The target was a type II toxin-antitoxin system HicA family toxin from bacteria.

Target sequence: MGKYEKIIFQILRGTSDTNIHFSDLIGLLKHFGFEERIKGSHHIFRKTGIEEKVNLQKDGNKAKPYQVKQVRNILITYKLEVKINE

Starting minibinder: SLAELRMLLNLRRMLKSLLREKRRERRAMLRHRTAGNAAAIVQTKQIIDLLKSIIRHFNRAIVADGGVAEPEDNGDDDQ

The predicted pose of the binder on its target:
């Protein structure tokens, strides 16, 4: 099963928000074509056509639930889909 | 390859199961609307719409690998 498809499934289900690895969240944003800029401990993600910046500060190996919620809201608001052909 | 087709079919099955789950959740909230669940009703509809779009992409990929597309699931999401 594809790595990013599994992560998207977990995020959209919404029952595992405390059990998403920070690195998986970072990788998912890059997979969708977000440009990463690192400033100190902050990983700042932007994508043309998306108004919101995603600012993820690493604190341990797991993403915080509010970070997972932020990414989920971006996925559903901008209808970011699994890119099978990319 | 056969392995790639099996993977696509398994992922589609998982996504359709999640779609059914979210439809059940939304229908339950619509039956028992509260001031506290209005945002959840909207968010669940957005998740349903995204899942339908993702499943359409998987159907196209399955056909491209020699599989048979299933009809689009147009359950009653518009209420």
């Amino acid at each position: 099963m594809g790595k990013y498809e599994k992560i998207i499934f977990q995020i959209l289900r919404g029952t595992s928000d405390t059990n998403i690895h920070f690195s998986d969240l970072i990788g998912l944003l890059k997979h969708f074509g977000f440009e990463e800029r690192i400033k100190g401990s902050h990983h700042i993600f932007r994508k043309t056509g998306i108004e919101e910046k995603v600012n993820l500060q690493k604190d341990g190996n797991k993403a915080k639930p509010y970070q997972v919620k932020q990414v989920r809201n971006i996925l559903i608001t901008y209808k970011l889909e699994v890119k099978i052909n990319e | 390859s056969l392995a790639e087709l099996r993977m696509l079919l398994n992922l589609r099955r998982m996504l359709k199961s999640l779609l059914r789950e979210k439809r059940r959740e939304r229908r339950a909230m619509l039956r028992h609307r509260t001031a506290g669940n209005a945002a959840a009703i909207v968010q669940t509809k957005q998740i349903i719409d995204l899942l339908k779009s993702i499943i359409r992409h998987f159907n196209r990929a399955i056909v491209a690998d020699g599989g048979v597309a299933e009809p689009e699931d147009n359950g009653d999401d518009d209420q």

Every structure here, and every verdict on whether a mutation helped, hurt or preserved binding, was computed rather than measured.

## Mutant 1

The predictions suggested that Lys22→Val with Ile47→Met might render the binder far less potent than the starting design, our first incumbent. Lys22, on the binder's first helix, had hydrogen-bonded to the backbone of target Arg13, while Ile47, on the second, had rested against target Ile76. The mutant had no reliable pose, but valine's side chain could not have supplied that bond.

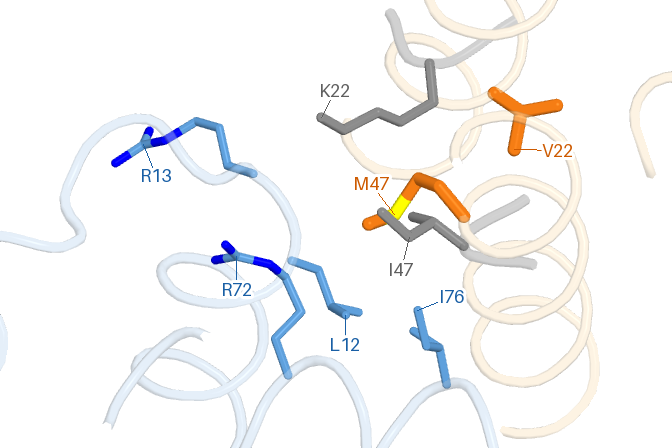
Lys22→Val and Ile47→Met are overlaid on the earlier pose, with old side chains gray, new ones orange, and target Leu12, Arg13, Arg72 and Ile76 blue. These views use one predicted model apiece and draw its polar contacts as dashes; the text counts only contacts that most of the models share.

## Mutant 2

Applied to this binder, Glu21→Ala with Lys22→Glu was predicted to be highly detrimental. Glu21 had only grazed target Arg13, whereas Lys22 had bonded to its backbone. With no dependable pose, losing lysine's hydrogen-bond donor was a plausible cause, though not an isolated one.

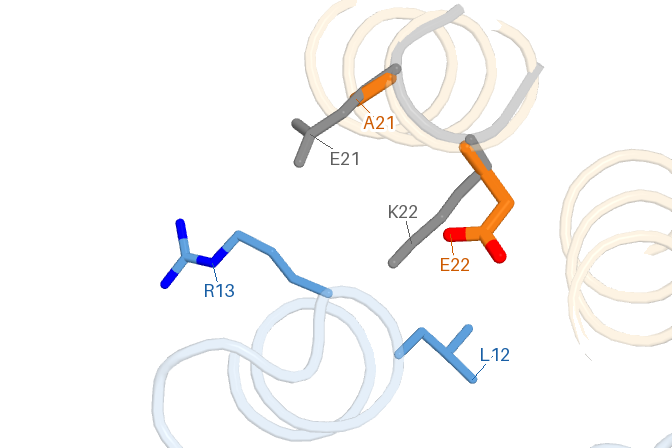
Glu21→Ala and Lys22→Glu are overlaid on the earlier pose beside target Leu12 and Arg13.

## Mutant 3

With Leu18→Pro and Ile47→Val in place, predicted binding fell sharply. Binder Leu18 had lain against target Phe9 and Arg13, and Ile47 against target Ile76. Proline may have disrupted the first helix while valine shortened the second's reach, but no trustworthy complex emerged to show it.

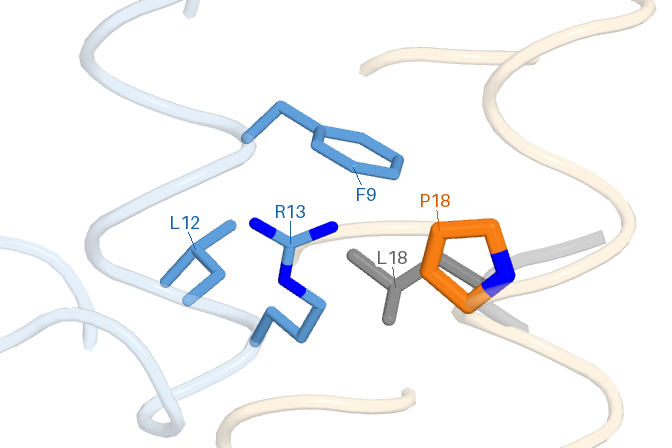
Leu18→Pro is overlaid on the earlier pose near target Phe9, Leu12 and Arg13.

## Mutant 4

The Glu4→Met mutant's computed affinity sank below the incumbent's. Glu4, near the start of the binder's first helix, had made no lasting target contact, and the mutant could not be placed with confidence, so the contacts left this loss unexplained.

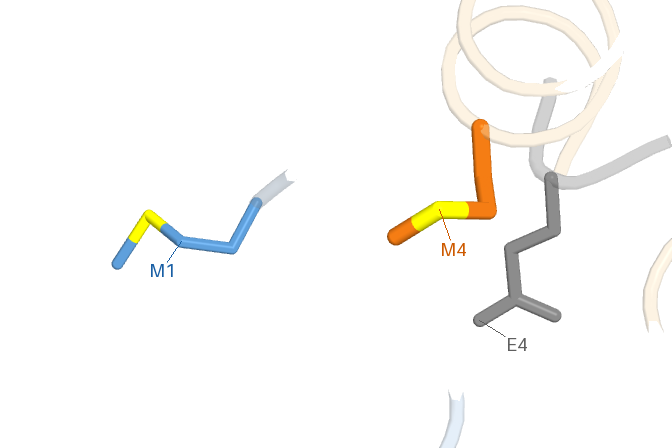
Glu4→Met is shown with target Met1.

## Mutant 5

Ile54→Val with His57→Ala was expected to render the binder less potent than the incumbent. On the second helix, Ile54 had touched target Val82, and His57 had packed against and hydrogen-bonded to target Glu81. The smaller replacements perhaps surrendered those contacts, although their placement was uncertain.

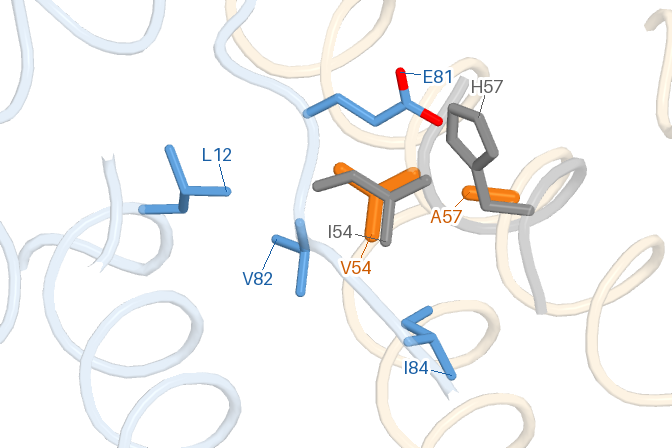
Ile54→Val and His57→Ala appear with target Glu81, Val82 and Ile84.

## Mutant 6

Gln43→Val with Gln46→Ile was predicted to be very damaging to binding. Both binder glutamines had leaned on target Ile76, and Gln43 had also hydrogen-bonded to target Asn73. No convincing pose resulted. The replacements could not make that bond, and their beta-branched shapes may have suited the second helix poorly.

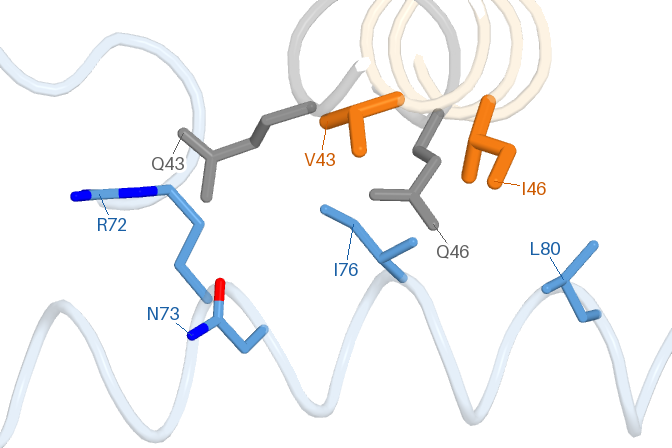
Gln43→Val and Gln46→Ile appear with target Arg72, Asn73, Ile76 and Leu80.

## Mutant 7

With Leu18→Gly and Lys22→Asn in place, modelled binding dropped steeply, and the pose was unresolved. Glycine removed the side chain that had covered target Phe9 and Arg13, while asparagine was possibly too short to reach that arginine's backbone as lysine had.

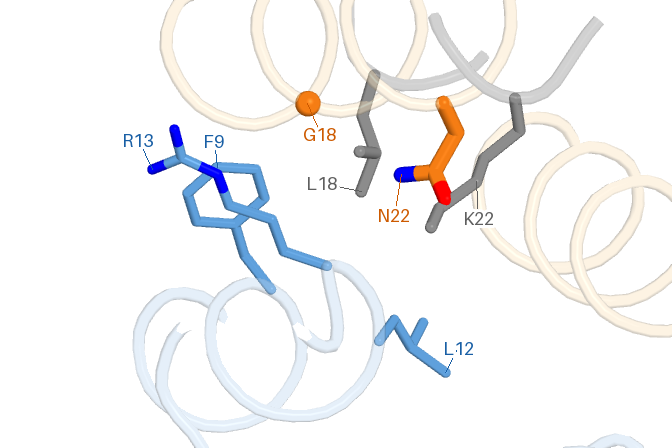
Leu18→Gly and Lys22→Asn are shown with target Phe9, Leu12 and Arg13.

## Mutant 8

For Met7→Val with Phe58→Tyr, predicted affinity rose above the incumbent's, and both mutations were carried forward. Binder Val7 kept methionine's contact with target Met1. Where Phe58 had packed against target Ile84, Tyr58 hydrogen-bonded to target Glu5. The added hydroxyl offered a tempting explanation, but neither mutation was tested alone.

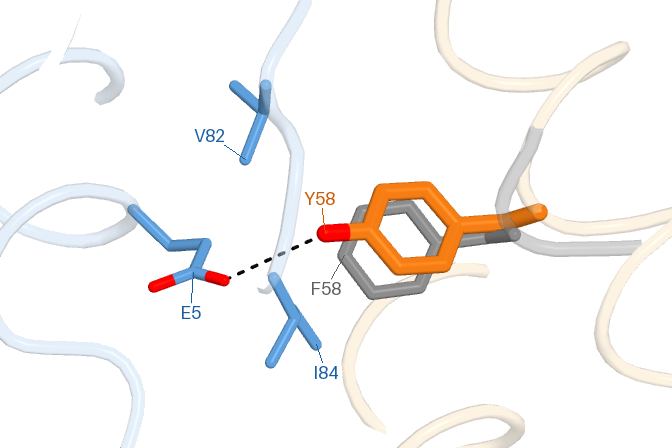
Phe58→Tyr is shown with target Glu5, Val82 and Ile84.

## Mutant 9

Modelling suggested that Leu11→Tyr with Leu15→Ile might leave the binder much less potent than the new incumbent. Binder Leu11 had touched target Met1, and Leu15 had just brushed target Phe9. An aromatic ring and a beta-branched neighbour may have crowded this face of the first helix, though there was no reliable pose to check.

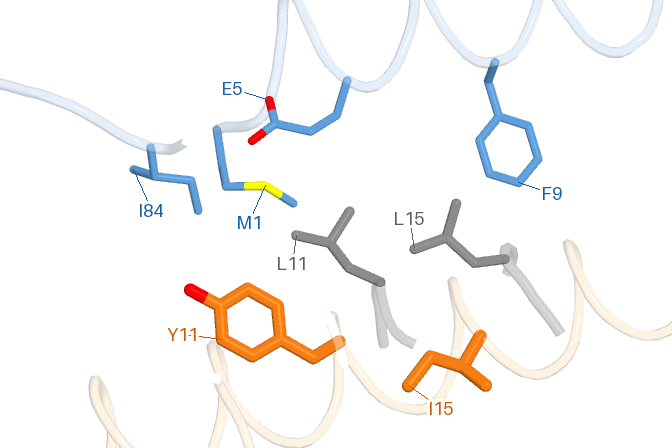
Leu11→Tyr and Leu15→Ile are overlaid on the earlier pose near target Met1, Glu5 and Phe9.

## Mutant 10

Applied together, Glu4→Met and Ile54→Met were predicted to be beneficial, and this mutant became the incumbent. Binder position 4, previously without a steady partner, reached target Met1. Met54 settled against target Glu81, which isoleucine had scarcely touched in the incumbent, and binder Glu21 gained packing on target Arg13. Long, flexible side chains may have closed small gaps. Glu4→Met alone had hurt the starting design, so its contribution here was unclear.

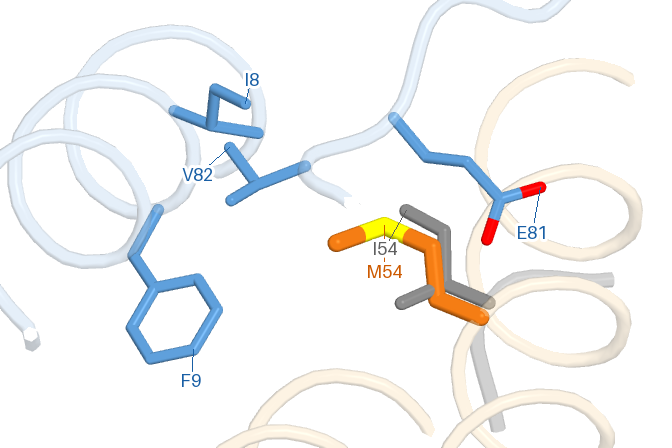
Ile54→Met appears with target Ile8, Phe9, Glu81 and Val82.

## Mutant 11

With Val7→Trp and Leu18→Thr in place, computed binding fell a long way. Trp7 made fuller contact with target Met1 than valine had, but Thr18 lost target Phe9, keeping only Arg13. Binder Ile47 also let go of target Leu12. Small, polar threonine seemed a poor substitute for leucine beside an aromatic ring, although tryptophan may have shared the blame.

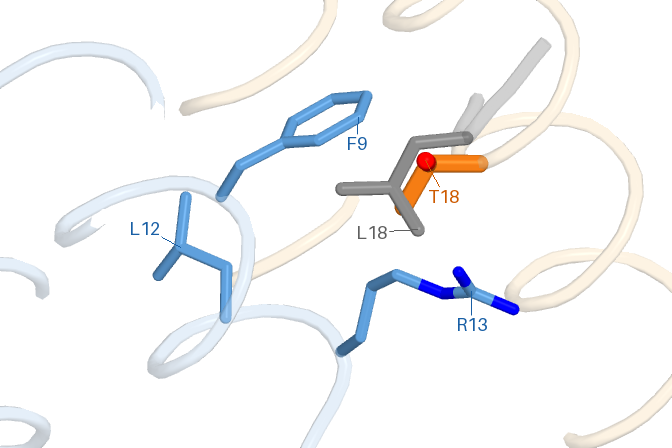
Leu18→Thr is shown with target Phe9, Leu12 and Arg13.

## Mutant 12

The Leu18→Tyr mutant's predicted affinity sank far below the incumbent's. Tyrosine still met target Phe9 and Arg13. However, despite new contacts around that phenylalanine, target Leu12 lost its backbone hydrogen bond from binder Lys22 and its packing with Ile47, and binder Leu8 left target Ile84. The larger ring apparently shifted how both helices sat.

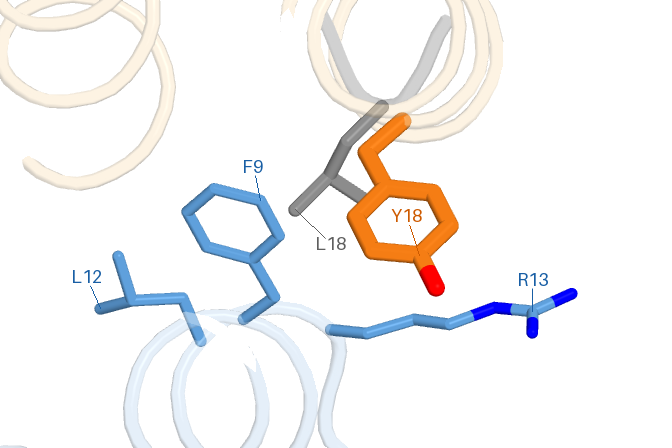
Leu18→Tyr appears with target Phe9, Leu12 and Arg13.

## Mutant 13

Met54→Asn was expected to make the binder less potent than the incumbent. Asparagine retained contact with target Glu81 and added packing and a backbone hydrogen bond at target Val82, but binder Ser53 lost its bond to Glu81. The new polar contacts perhaps failed to repay the cost of taking an amide out of water.

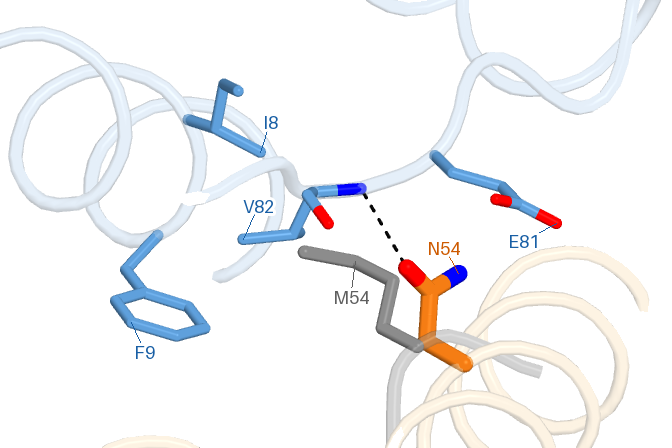
Met54→Asn is shown with target Ile8, Phe9, Glu81 and Val82.

## Mutant 14

With Leu15→Gly in place, predicted binding rose greatly, giving us a new incumbent. Leucine and glycine alike only skimmed target Phe9, so the differences lay elsewhere. Binder Leu51 now packed against target Phe9 and Leu12, and Met14 reached target Lys6, although Lys22 lost its bond to the target's Leu12 backbone. Glycine usually costs helix stability, but here removing bulk may have let the surrounding side chains close in.

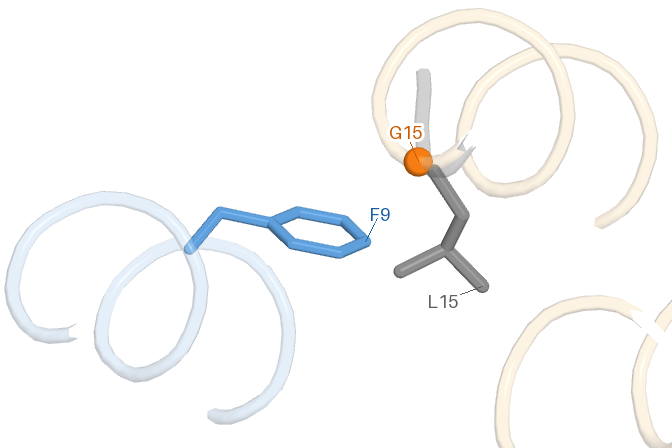
Leu15→Gly is shown beside target Phe9.

## Mutant 15

For Leu11→Lys with Ser53→Asn, modelled affinity dropped below the incumbent's. Lys11 kept leucine's packing on target Glu5 and added a salt bridge, while Asn53 lost serine's hydrogen bond to target Glu81. Binder Val7 and Met54 also parted from target Met1 and Ile8, respectively. The charge pair apparently did not offset these losses.

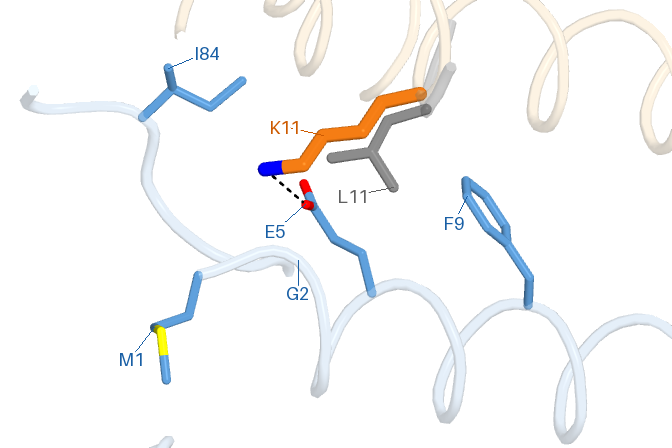
Leu11→Lys appears with target Met1, Glu5 and Phe9.

## Mutant 16

The calculations suggested that Leu8→Trp with Gly15→Val might render the binder far less potent than the incumbent. Trp8 stayed on target Ile84, and Val15 now pressed directly on target Phe9. Meanwhile, binder Leu51 lost Phe9 and Met14 lost target Lys6, both contacts that had arrived with glycine. That fitted a need for room at position 15, though tryptophan's effect could not be separated.

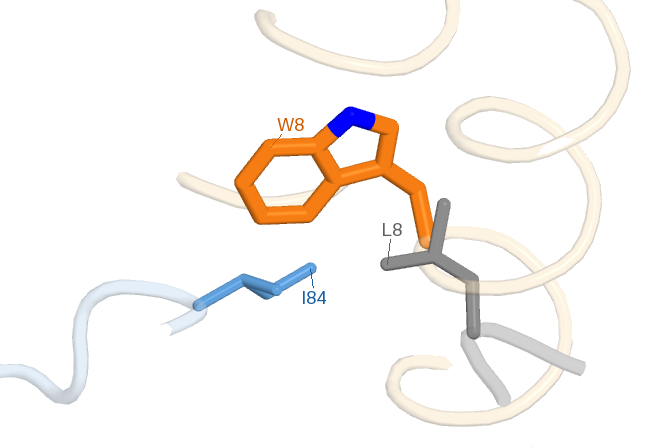
Leu8→Trp is shown beside target Ile84.

## Mutant 17

Applied to the incumbent, Leu11→Asp with Leu18→Tyr was predicted to be strongly detrimental. Asp11 gave up packing on target Glu5, possibly through charge repulsion, and only brushed target Gly2 and Phe9. Tyr18 kept target Phe9 and Arg13 but lost Leu12, and it had already been costly on its own.

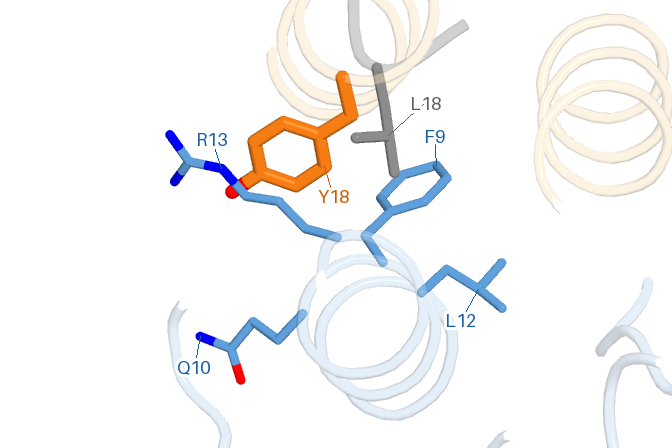
Leu18→Tyr is shown with target Phe9, Gln10, Leu12 and Arg13.

## Mutant 18

With Glu21→Ala in place, computed binding stayed about level, and the incumbent was retained. Alanine removed a salt bridge to target Arg13, suggesting that this pair contributed little, as is common when water competes for charges. It also pointed toward Lys22→Glu as the likelier problem in the second mutant, albeit on a different background.

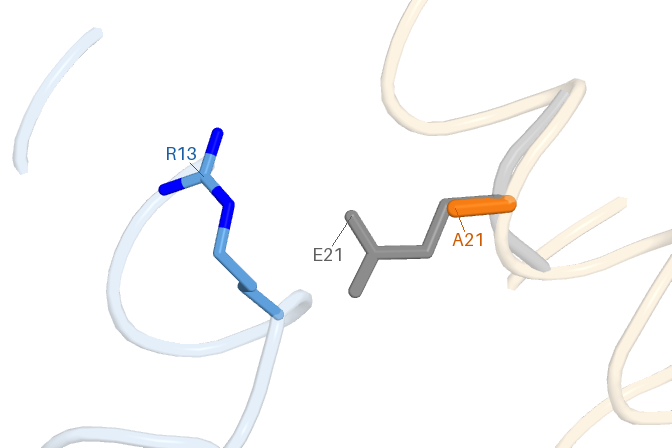
Glu21→Ala is shown beside target Arg13.

## Mutant 19

The Met14→Phe mutant's predicted affinity remained roughly level with the incumbent's, and the mutation was not kept. Methionine had spanned target Lys6 and Phe9, whereas phenylalanine touched only Phe9, and binder Val7 lost target Met1. Contact between the aromatic rings may have made up the difference.

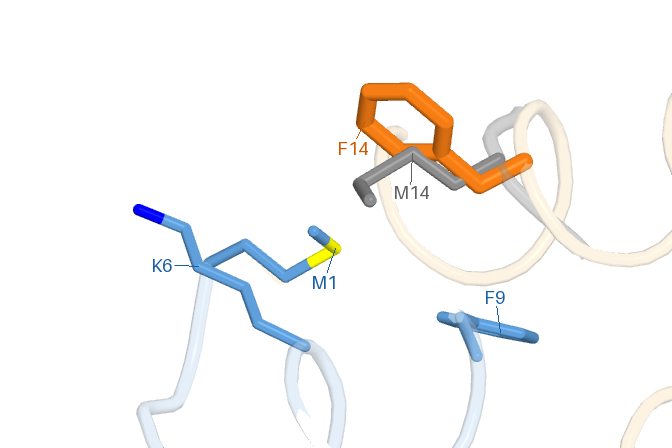
Met14→Phe appears with target Met1, Lys6 and Phe9.

## The overall best

Mutant 14 finished as the best of the series, predicted to bind far better than the start. It carried Glu4→Met, Met7→Val, Leu15→Gly, Ile54→Met and Phe58→Tyr.

Final sequence: SLAMLRVLLNLRRMGKSLLREKRRERRAMLRHRTAGNAAAIVQTKQIIDLLKSMIRHYNRAIVADGGVAEPEDNGDDDQ

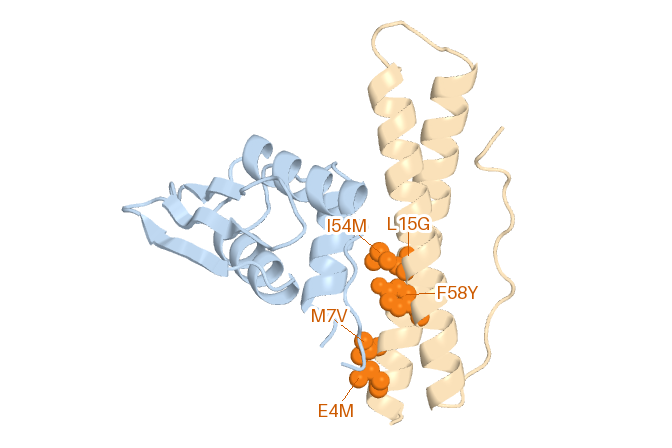
The final complex shows the target in pale blue and the binder in pale orange, with side chains that differ from the start as orange spheres.

So what did this target want? The predictions favored close hydrophobic packing around target Phe9 and Leu12, supplied by binder Met14, Leu18, Ile47, Leu50, Leu51, Met54 and Tyr58. They preferred leucine at 18, glycine at 15, and methionine over asparagine at 54, while position 14 accepted either methionine or phenylalanine. Nonpolar side chains at binder positions 4, 7, 8 and 11 covered target Met1, Glu5 and Ile84.

Around that core, the favored design kept hydrogen bonds from binder Lys22 to the target's Arg13 backbone, Gln43 to target Asn73, Ser53 to target Glu81, and His57 to the target's Ile84 backbone, although these positions were only mutated in pairs. The salt bridge from binder Glu21 appeared dispensable. The predictions argued against tyrosine at 18 and, less directly, against small or helix-breaking residues there, bulk at 15, an acid at 11, and giving up those surrounding hydrogen bonds.